# Side-chain changes in a nanobody designed against a DUF1176 protein

The target was a DUF1176 domain-containing protein from Acetobacter cerevisiae, or possibly one domain of it. The site was a surface of strands carrying hydrophobic and polar side chains, bordered by loops.

Target sequence: MGSLPENRGRIWIIPCTVRLSETTQVVIRAMPSSSVELLTFRQWDHGVWKTSPYLFNVTYDDQSGVLTSLHRDDSLGDCGTWTVWQASGADFIMQRLDAKTECDGREGPYRTLYLYPGALPS

Starting nanobody sequence: QVQLVESGGGLVQAGGSLKVSCAASGRNFVLYHYAWFRQAPGKEREFVSGIEVNRKTHYADSVKGRFTISRDNTKNTVSLQMDSLKPEDTAVYYCAAAFPKPYFTFSEDEFDYWGQGTQVTVSS

In silico complex, binder last:
Amino acid sequence: MGSLPENRGRIWIIPCTVRLSETTQVVIRAMPSSSVELLTFRQWDHGVWKTSPYLFNVTYDDQSGVLTSLHRDDSLGDCGTWTVWQASGADFIMQRLDAKTECDGREGPYRTLYLYPGALPS
Amino acid sequence: QVQLVESGGGLVQAGGSLKVSCAASGRNFVLYHYAWFRQAPGKEREFVSGIEVNRKTHYADSVKGRFTISRDNTKNTVSLQMDSLKPEDTAVYYCAAAFPKPYFTFSEDEFDYWGQGTQVTVSS
């Protein structure tokens, strides 16, 4: 459980799957008005922009409102997608998306595919 | 997209204290990890202290217990309080910022933005 900055509500990070190298989570937002919502996020997956509720290896800092997801395409984590959002009011706004599409057994570098305030593809 | 300006350097006697500050402008201050590095004449730049987005702090062994890093998300500043200063702390102190990335180690090459430095001189 975490708080949105400035008391704009609460979030619950709920694990859906738990593995040694990867945990899949969803985010539930509860507003002070008692409304409850499963959040969805724009994400990039193997060349495709999509909307999904599933995040991976999530971290959240409730003082800054920074939410991160690291989706690993293999167990070594040498390829995948790193995404950072920040809370703005009750919503999460994507700040940056980095990806490494080639699983070549080498660490980095991840390449930036999105940087706020750029446009997200439809 | 981030500009960093250090201030607060100066001359201080050994055993004294000094606070250096780093003002960040540009894109959202709270998104970044910050660190202080220093470079003495004739030496390579070395890590001094770092502070993560979540306020977790890191210190080089040579300064642990004497230096305290902090960040003020309201004033967009990062500060390094330096106590019990020694002549070997004499250096140019640089503020650096890095966007969070997987497997972050606070190594110099992970930092995207750098200030121009402030001189700290500790006399015996």

Residues were numbered sequentially along each chain, without an antibody numbering scheme. All structures and outcomes were computed rather than measured, and real binding may differ.

In the starting model, the nanobody's CDR1 loop lay against target Ser64, Gln86, Gln95 and Tyr116, while CDR2 met Asp61, Gln63 and Val66. CDR3 covered Leu70, Trp82, Val84, Gln95 and Arg96. Each candidate was made from, and compared with, the best design at that point, called the parent sequence.

## F99Q

F99Q, in CDR3, was predicted to be strongly damaging. The binder's Phe99 had rested against target Val84, Gln95 and Arg96, but with glutamine the complex could not be modelled reliably. A flexible, polar side chain was probably a poor substitute for a flat, nonpolar ring on this surface.

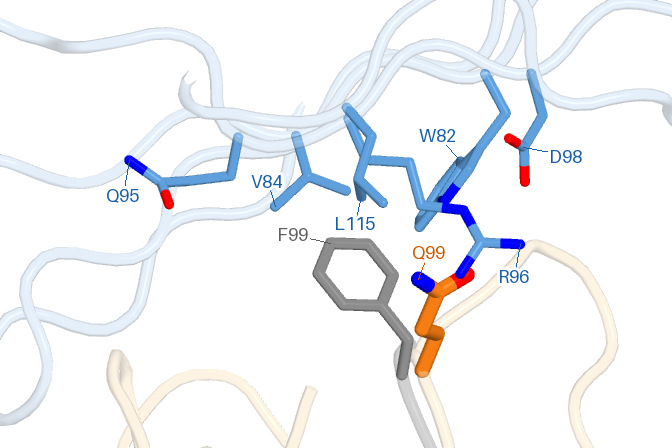
F99Q is overlaid on the parent pose near target Val84, Gln95 and Arg96, with the old side chain gray, the new one orange and target residues blue. Only one of the repeated predictions is pictured each time, with dashes for its possible hydrogen bonds; some don't hold up in repeat predictions, and the text doesn't count them.

## R55P, F99Y and P102L

The calculation strongly disfavored R55P, F99Y and P102L together, and the binder's placement became uncertain. In the parent sequence, CDR2 Arg55 had hydrogen-bonded to target Gln63, and CDR3 Pro102 had lain against target Leu70 and Trp82. Proline at 55 could not donate that bond, and tyrosine added a hydroxyl to the ring at 99, but no single change could be blamed.

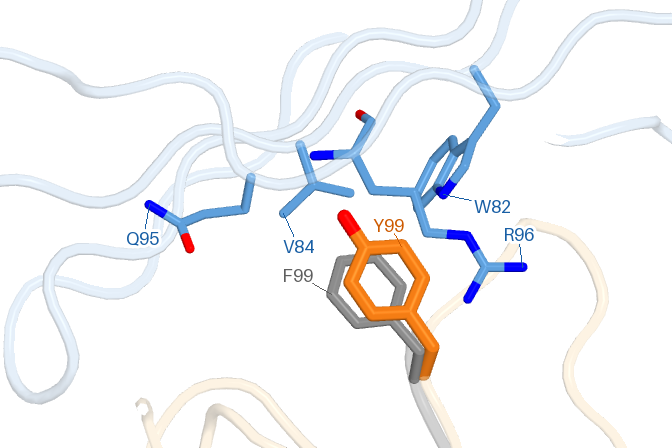
F99Y is overlaid on the parent pose beside target Trp82, Val84, Gln95 and Arg96.

## N28T, V30G and F99W

For N28T, V30G and F99W, the predicted effect was strongly negative, with no dependable binding pose. In CDR1, Asn28 had hydrogen-bonded to target Gln86 and Val30 had touched target Ser64. Shortening these side chains may have loosened the loop, or tryptophan may have been too large at 99.

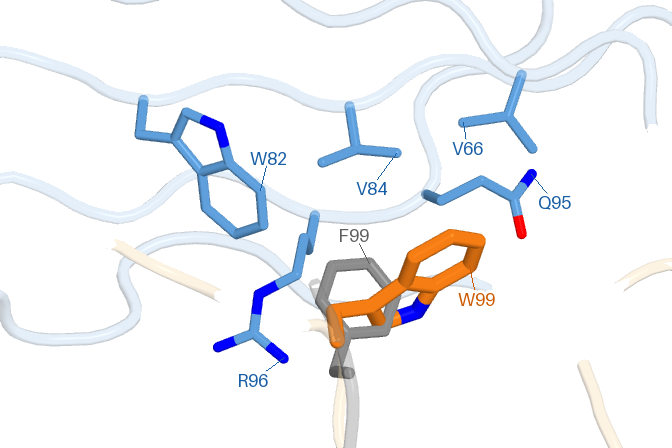
F99W is shown with target Val66, Trp82, Val84, Gln95 and Arg96.

## V53A, F99Y and Y103F

Combining V53A, F99Y and Y103F was also predicted to be highly damaging and left the pose unresolved. Alanine trimmed the CDR2 side chain that had contacted target Val66, while Tyr103 in CDR3 had only grazed target Leu70, Arg72 and Gly77. F99Y had now appeared in two disfavored candidates, although never alone.

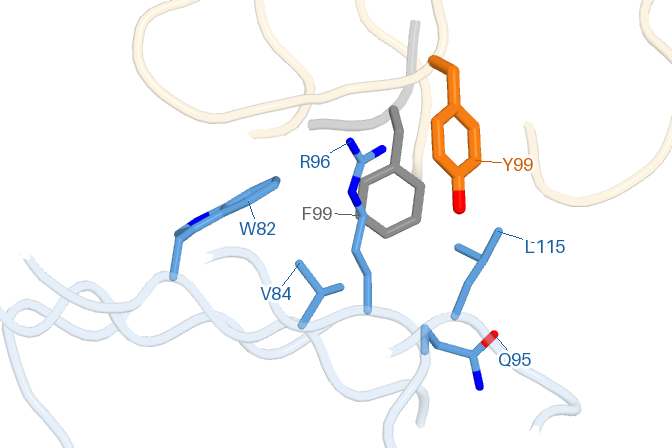
F99Y is shown among target Trp82, Val84, Gln95, Arg96 and Leu115.

## Y103H

Y103H alone was strongly disfavored by the calculation, which found no convincing arrangement of the complex. The binder's tyrosine had made so little contact with the target that lost interactions did not explain the result.

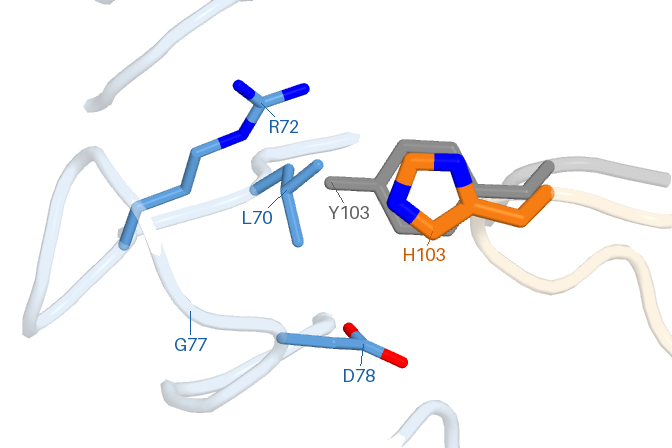
Y103H is shown near target Leu70, Arg72, Gly77 and Asp78.

## P102L

The predicted effect of P102L was negative. Leucine kept the proline's contacts with target Leu70 and Trp82 and also reached Tyr110, while binder Tyr103 gained a hydrogen bond to target Asp78. However, binder Phe99 lost contact with target Val84, and the backbone of binder Pro100 switched its hydrogen bond from target Trp82 to Arg96. This rearrangement may have cost more than the leucine added. The starting design remained the parent sequence.

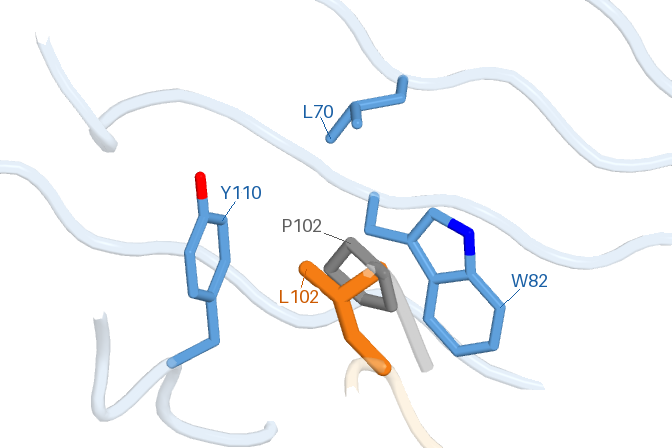
P102L is shown against target Leu70, Trp82 and Tyr110.

## P100I, P102S and Y103H

Together, the CDR3 changes P100I, P102S and Y103H were predicted to be advantageous, and this candidate became the parent sequence. Whereas Pro100 had offered a backbone hydrogen bond to target Trp82, Ile100 packed against Trp82 and Val84 and bonded to Arg96 through its backbone. Ser102 lay against target Trp82 and Tyr110 and hydrogen-bonded to Asp98. His103 formed a hydrogen bond with target Asp78 and touched Gly108 and Tyr110. Binder Phe99 also moved from target Val84 toward Leu115.

Removing both prolines plausibly let the loop settle differently and place a branched hydrocarbon on a nonpolar patch. Credit could not be divided among the changes, but the earlier result for Y103H alone showed that its effect depended on its neighbours.

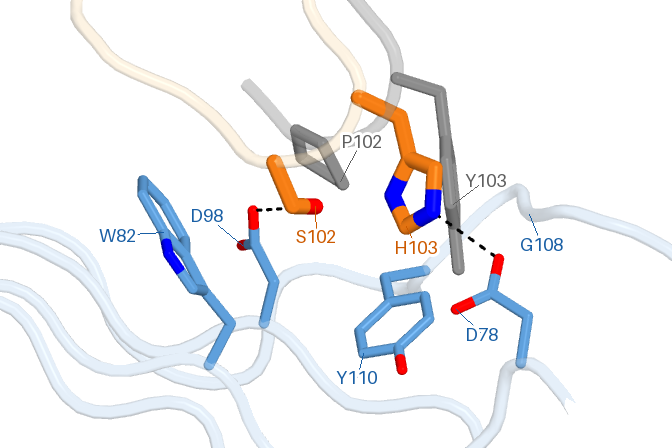
P102S and Y103H are shown near target Asp78, Trp82, Asp98, Gly108 and Tyr110, with the old binder overlaid on the new pose.

## R55M, F99I and S102F

The calculation weighed heavily against R55M, F99I and S102F. Arg55 had formed a salt bridge with target Asp61 and a hydrogen bond with Gln63, neither of which uncharged methionine retained. Ile99 only brushed target Leu115, where phenylalanine had made firm contact. Phe102 reached target Leu70 alongside Trp82 and Tyr110, but gave up the serine's side-chain bond to Asp98. Any benefit from the new ring was apparently outweighed.

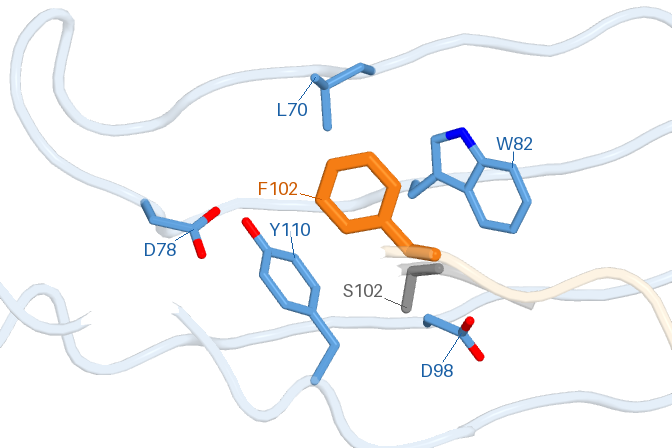
S102F is shown with target Leu70, Trp82, Asp98 and Tyr110.

## S102L

S102L was favored by the calculation and was carried forward. The binder lost its hydrogen bonds from position 102 to target Asp98, and its His103 withdrew from target Gly108 and Tyr110. In exchange, leucine lay against target Leu70, Trp82 and Tyr110, so covering this hydrophobic cluster appeared to be worth more than the polar contacts. Leucine here had been disfavored in the starting design, suggesting that it needed the remodelled loop containing Ile100 and His103.

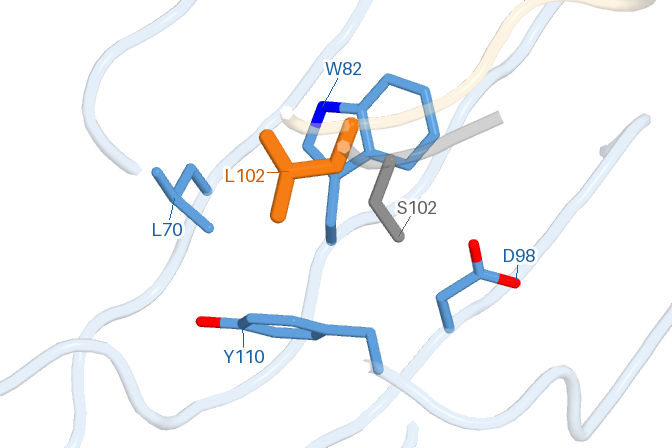
S102L is shown beside target Leu70, Trp82, Asp98 and Tyr110.

## V30N, K101S and F111L

V30N, K101S and F111L had a positive predicted effect, and all three entered the parent sequence. Val30 had touched target Ser64 and Gln86; asparagine stayed against Ser64 and added a hydrogen bond to its backbone, a reasonable match for a polar loop. Binder position 101 met the target only lightly with either side chain, and position 111 made no consistent contact. Meanwhile, binder Arg55 exchanged its hydrogen bond to target Gln63 for a salt bridge with Asp62. The new polar interactions may have helped, although no change was isolated.

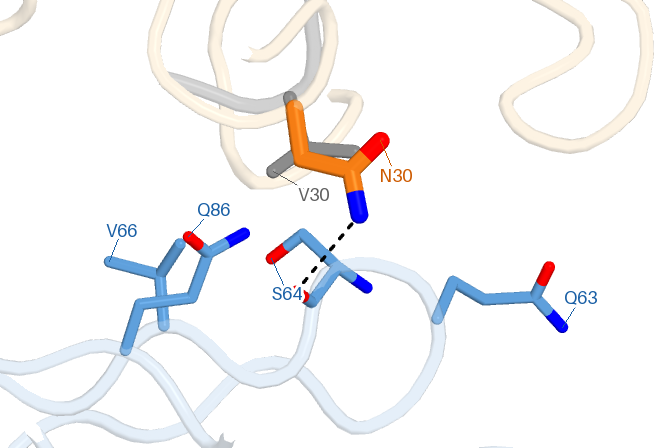
V30N is shown near target Gln63, Ser64, Val66 and Gln86.

## R27I, N28S and L31F

The CDR1 changes R27I, N28S and L31F were predicted to be very damaging. Arg27 had hydrogen-bonded to the backbone of target Tyr116, and Asn28 to target Gln86, but neither replacement stayed in contact. Phe31 kept the leucine's contacts with target Gln86 and Gln95 and extended to Val66. The extra packing seemingly did not compensate for losing the polar anchors, or the salt bridge from binder Arg55 to target Asp62.

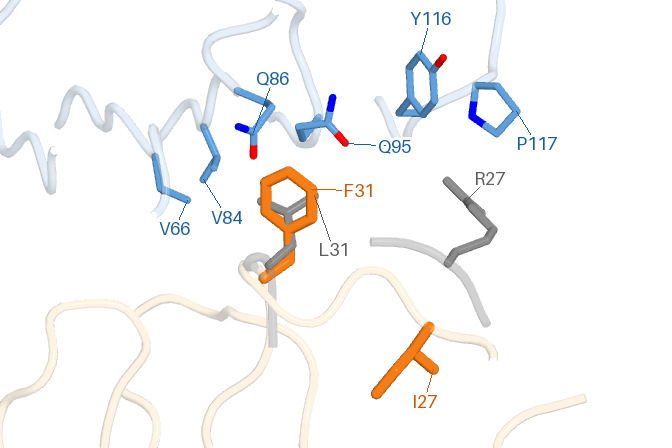
L31F and R27I are shown with target Val66, Gln86, Gln95 and Tyr116.

## I100V, S101K and L102P

With I100V, S101K and L102P, the predicted effect was markedly negative. Pro102 kept only target Trp82 from the cluster that leucine had covered. Val100 still touched target Trp82 and Val84, but its backbone bond moved from Arg96 to Trp82, and Lys101 remained peripheral. Binder Arg55 also lost its salt bridge with target Asp61. These contacts resembled those of the starting design, suggesting that the earlier CDR3 arrangement had partly returned.

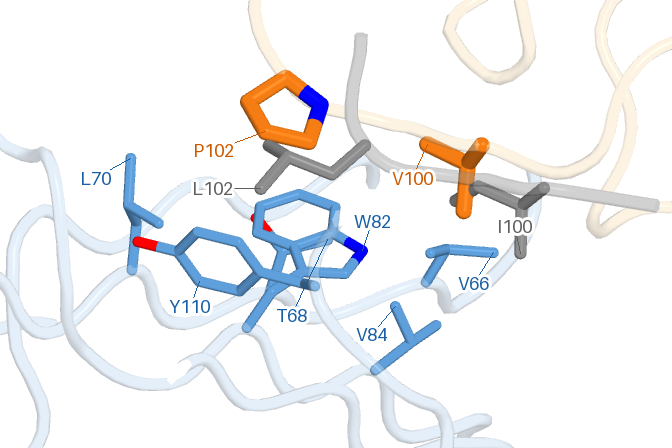
I100V and L102P are shown with target Leu70, Trp82, Val84 and Tyr110.

## I100F

I100F was strongly disfavored in the calculation. Phenylalanine preserved the isoleucine's contacts with target Trp82, Val84 and Arg96 and additionally reached Val66 and Thr68, while binder Arg55 lost its salt bridge with target Asp62. The broader contact did not explain the outcome, though the rigid ring may have been too bulky to seat well.

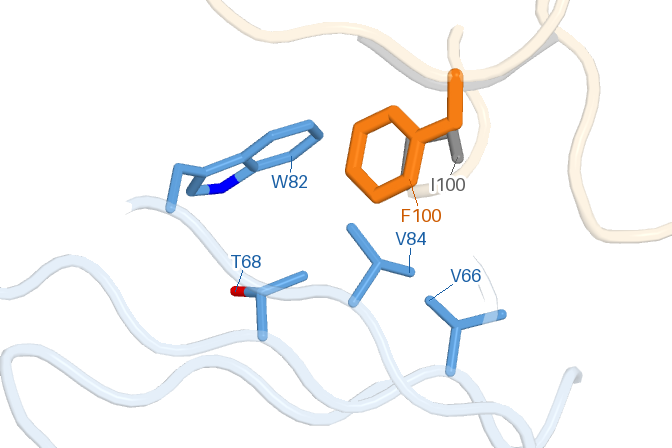
I100F is shown against target Val66, Thr68, Trp82 and Val84.

## L102E

L102E was predicted to be severely damaging, and no reliable pose emerged. The change put a carboxylate where the binder's leucine had covered target Leu70, Trp82 and Tyr110. Since neutral serine had been accommodated here, the likely problem was burying a negative charge, particularly near target Asp98.

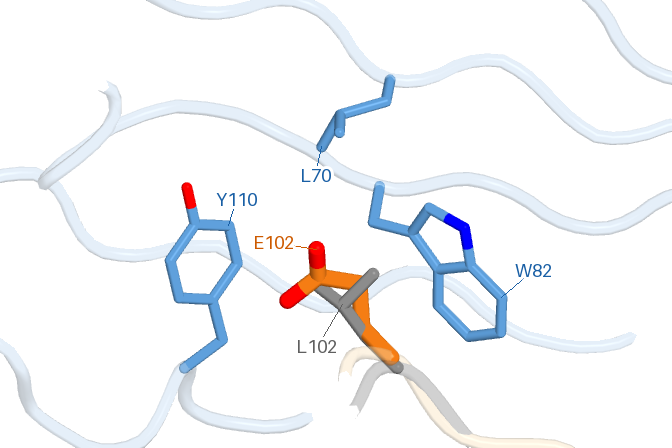
L102E is shown with target Leu70, Trp82 and Tyr110.

## L31A, S101N and L102T

The calculation strongly disfavored L31A, S101N and L102T and could not place the binder with confidence. Alanine removed most of the side chain that had lain across target Gln86 and Gln95, and threonine offered less nonpolar surface to the cluster around target Trp82. Weakening both loops at once was a plausible cause, although a contribution from Asn101 could not be excluded.

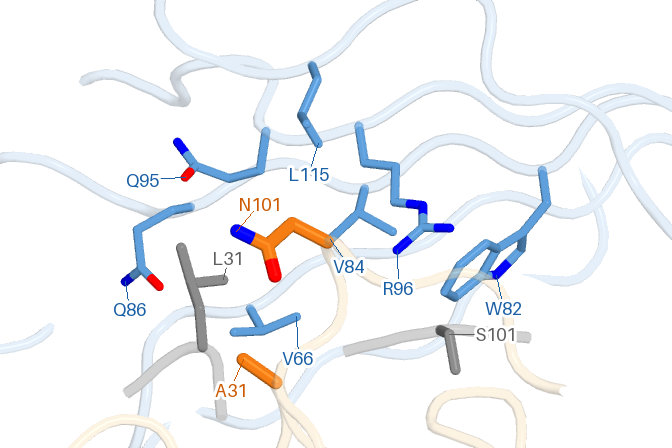
L31A and S101N are shown near target Trp82, Gln86, Gln95 and Arg96.

## R27K, R55T and I100V

R27K, R55T and I100V had a large negative predicted effect. Lys27 kept the positive charge but not the arginine's hydrogen bond to the backbone of target Tyr116. Short, neutral Thr55 lost the salt bridges with target Asp61 and Asp62. Val100 retained the isoleucine's contacts, which pointed to the arginine replacements as the likelier cause.

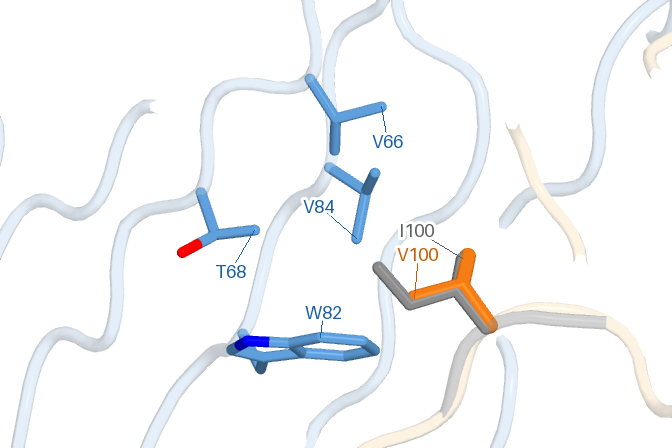
I100V is shown with target Val66, Thr68, Trp82 and Val84.

## Final design and preferences of the site

The best design carried V30N, P100I, K101S, P102L, Y103H and F111L. It was strongly favored over the starting design, and its interface was predicted with confidence.

Final nanobody sequence: QVQLVESGGGLVQAGGSLKVSCAASGRNFNLYHYAWFRQAPGKEREFVSGIEVNRKTHYADSVKGRFTISRDNTKNTVSLQMDSLKPEDTAVYYCAAAFISLHFTFSEDELDYWGQGTQVTVSS

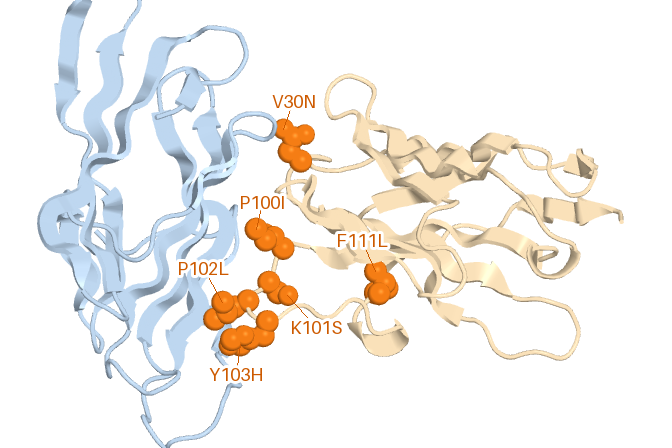
The final complex is shown with the target pale blue, the binder pale orange and side chains that differ from the start as orange spheres.

The predictions favored a hydrophobic CDR3 centre: Phe99 against target Arg96 and Leu115, Ile100 on Trp82 and Val84, and Leu102 across Leu70, Trp82 and Tyr110. Binder His103 bordered this centre with a hydrogen bond to target Asp78. Both Leu102 and His103 appeared in favored designs only after the neighbouring prolines had been replaced.

Around that centre, the models favored polar partners: binder Arg55 for target Asp61 and Asp62, Arg27 for the Tyr116 backbone, Asn28 for Gln86 and Asn30 for the Ser64 backbone. Binder Leu31 and Val53 supplied packing against the target's strands. Support for these positions came only from combined changes.

The clearest things to avoid, according to the predictions, were glutamine at binder position 99, phenylalanine at 100 and glutamate at 102. Every candidate that replaced Phe99, Arg27 or Arg55 was also disfavored, and touching more target residues did not by itself improve predicted binding.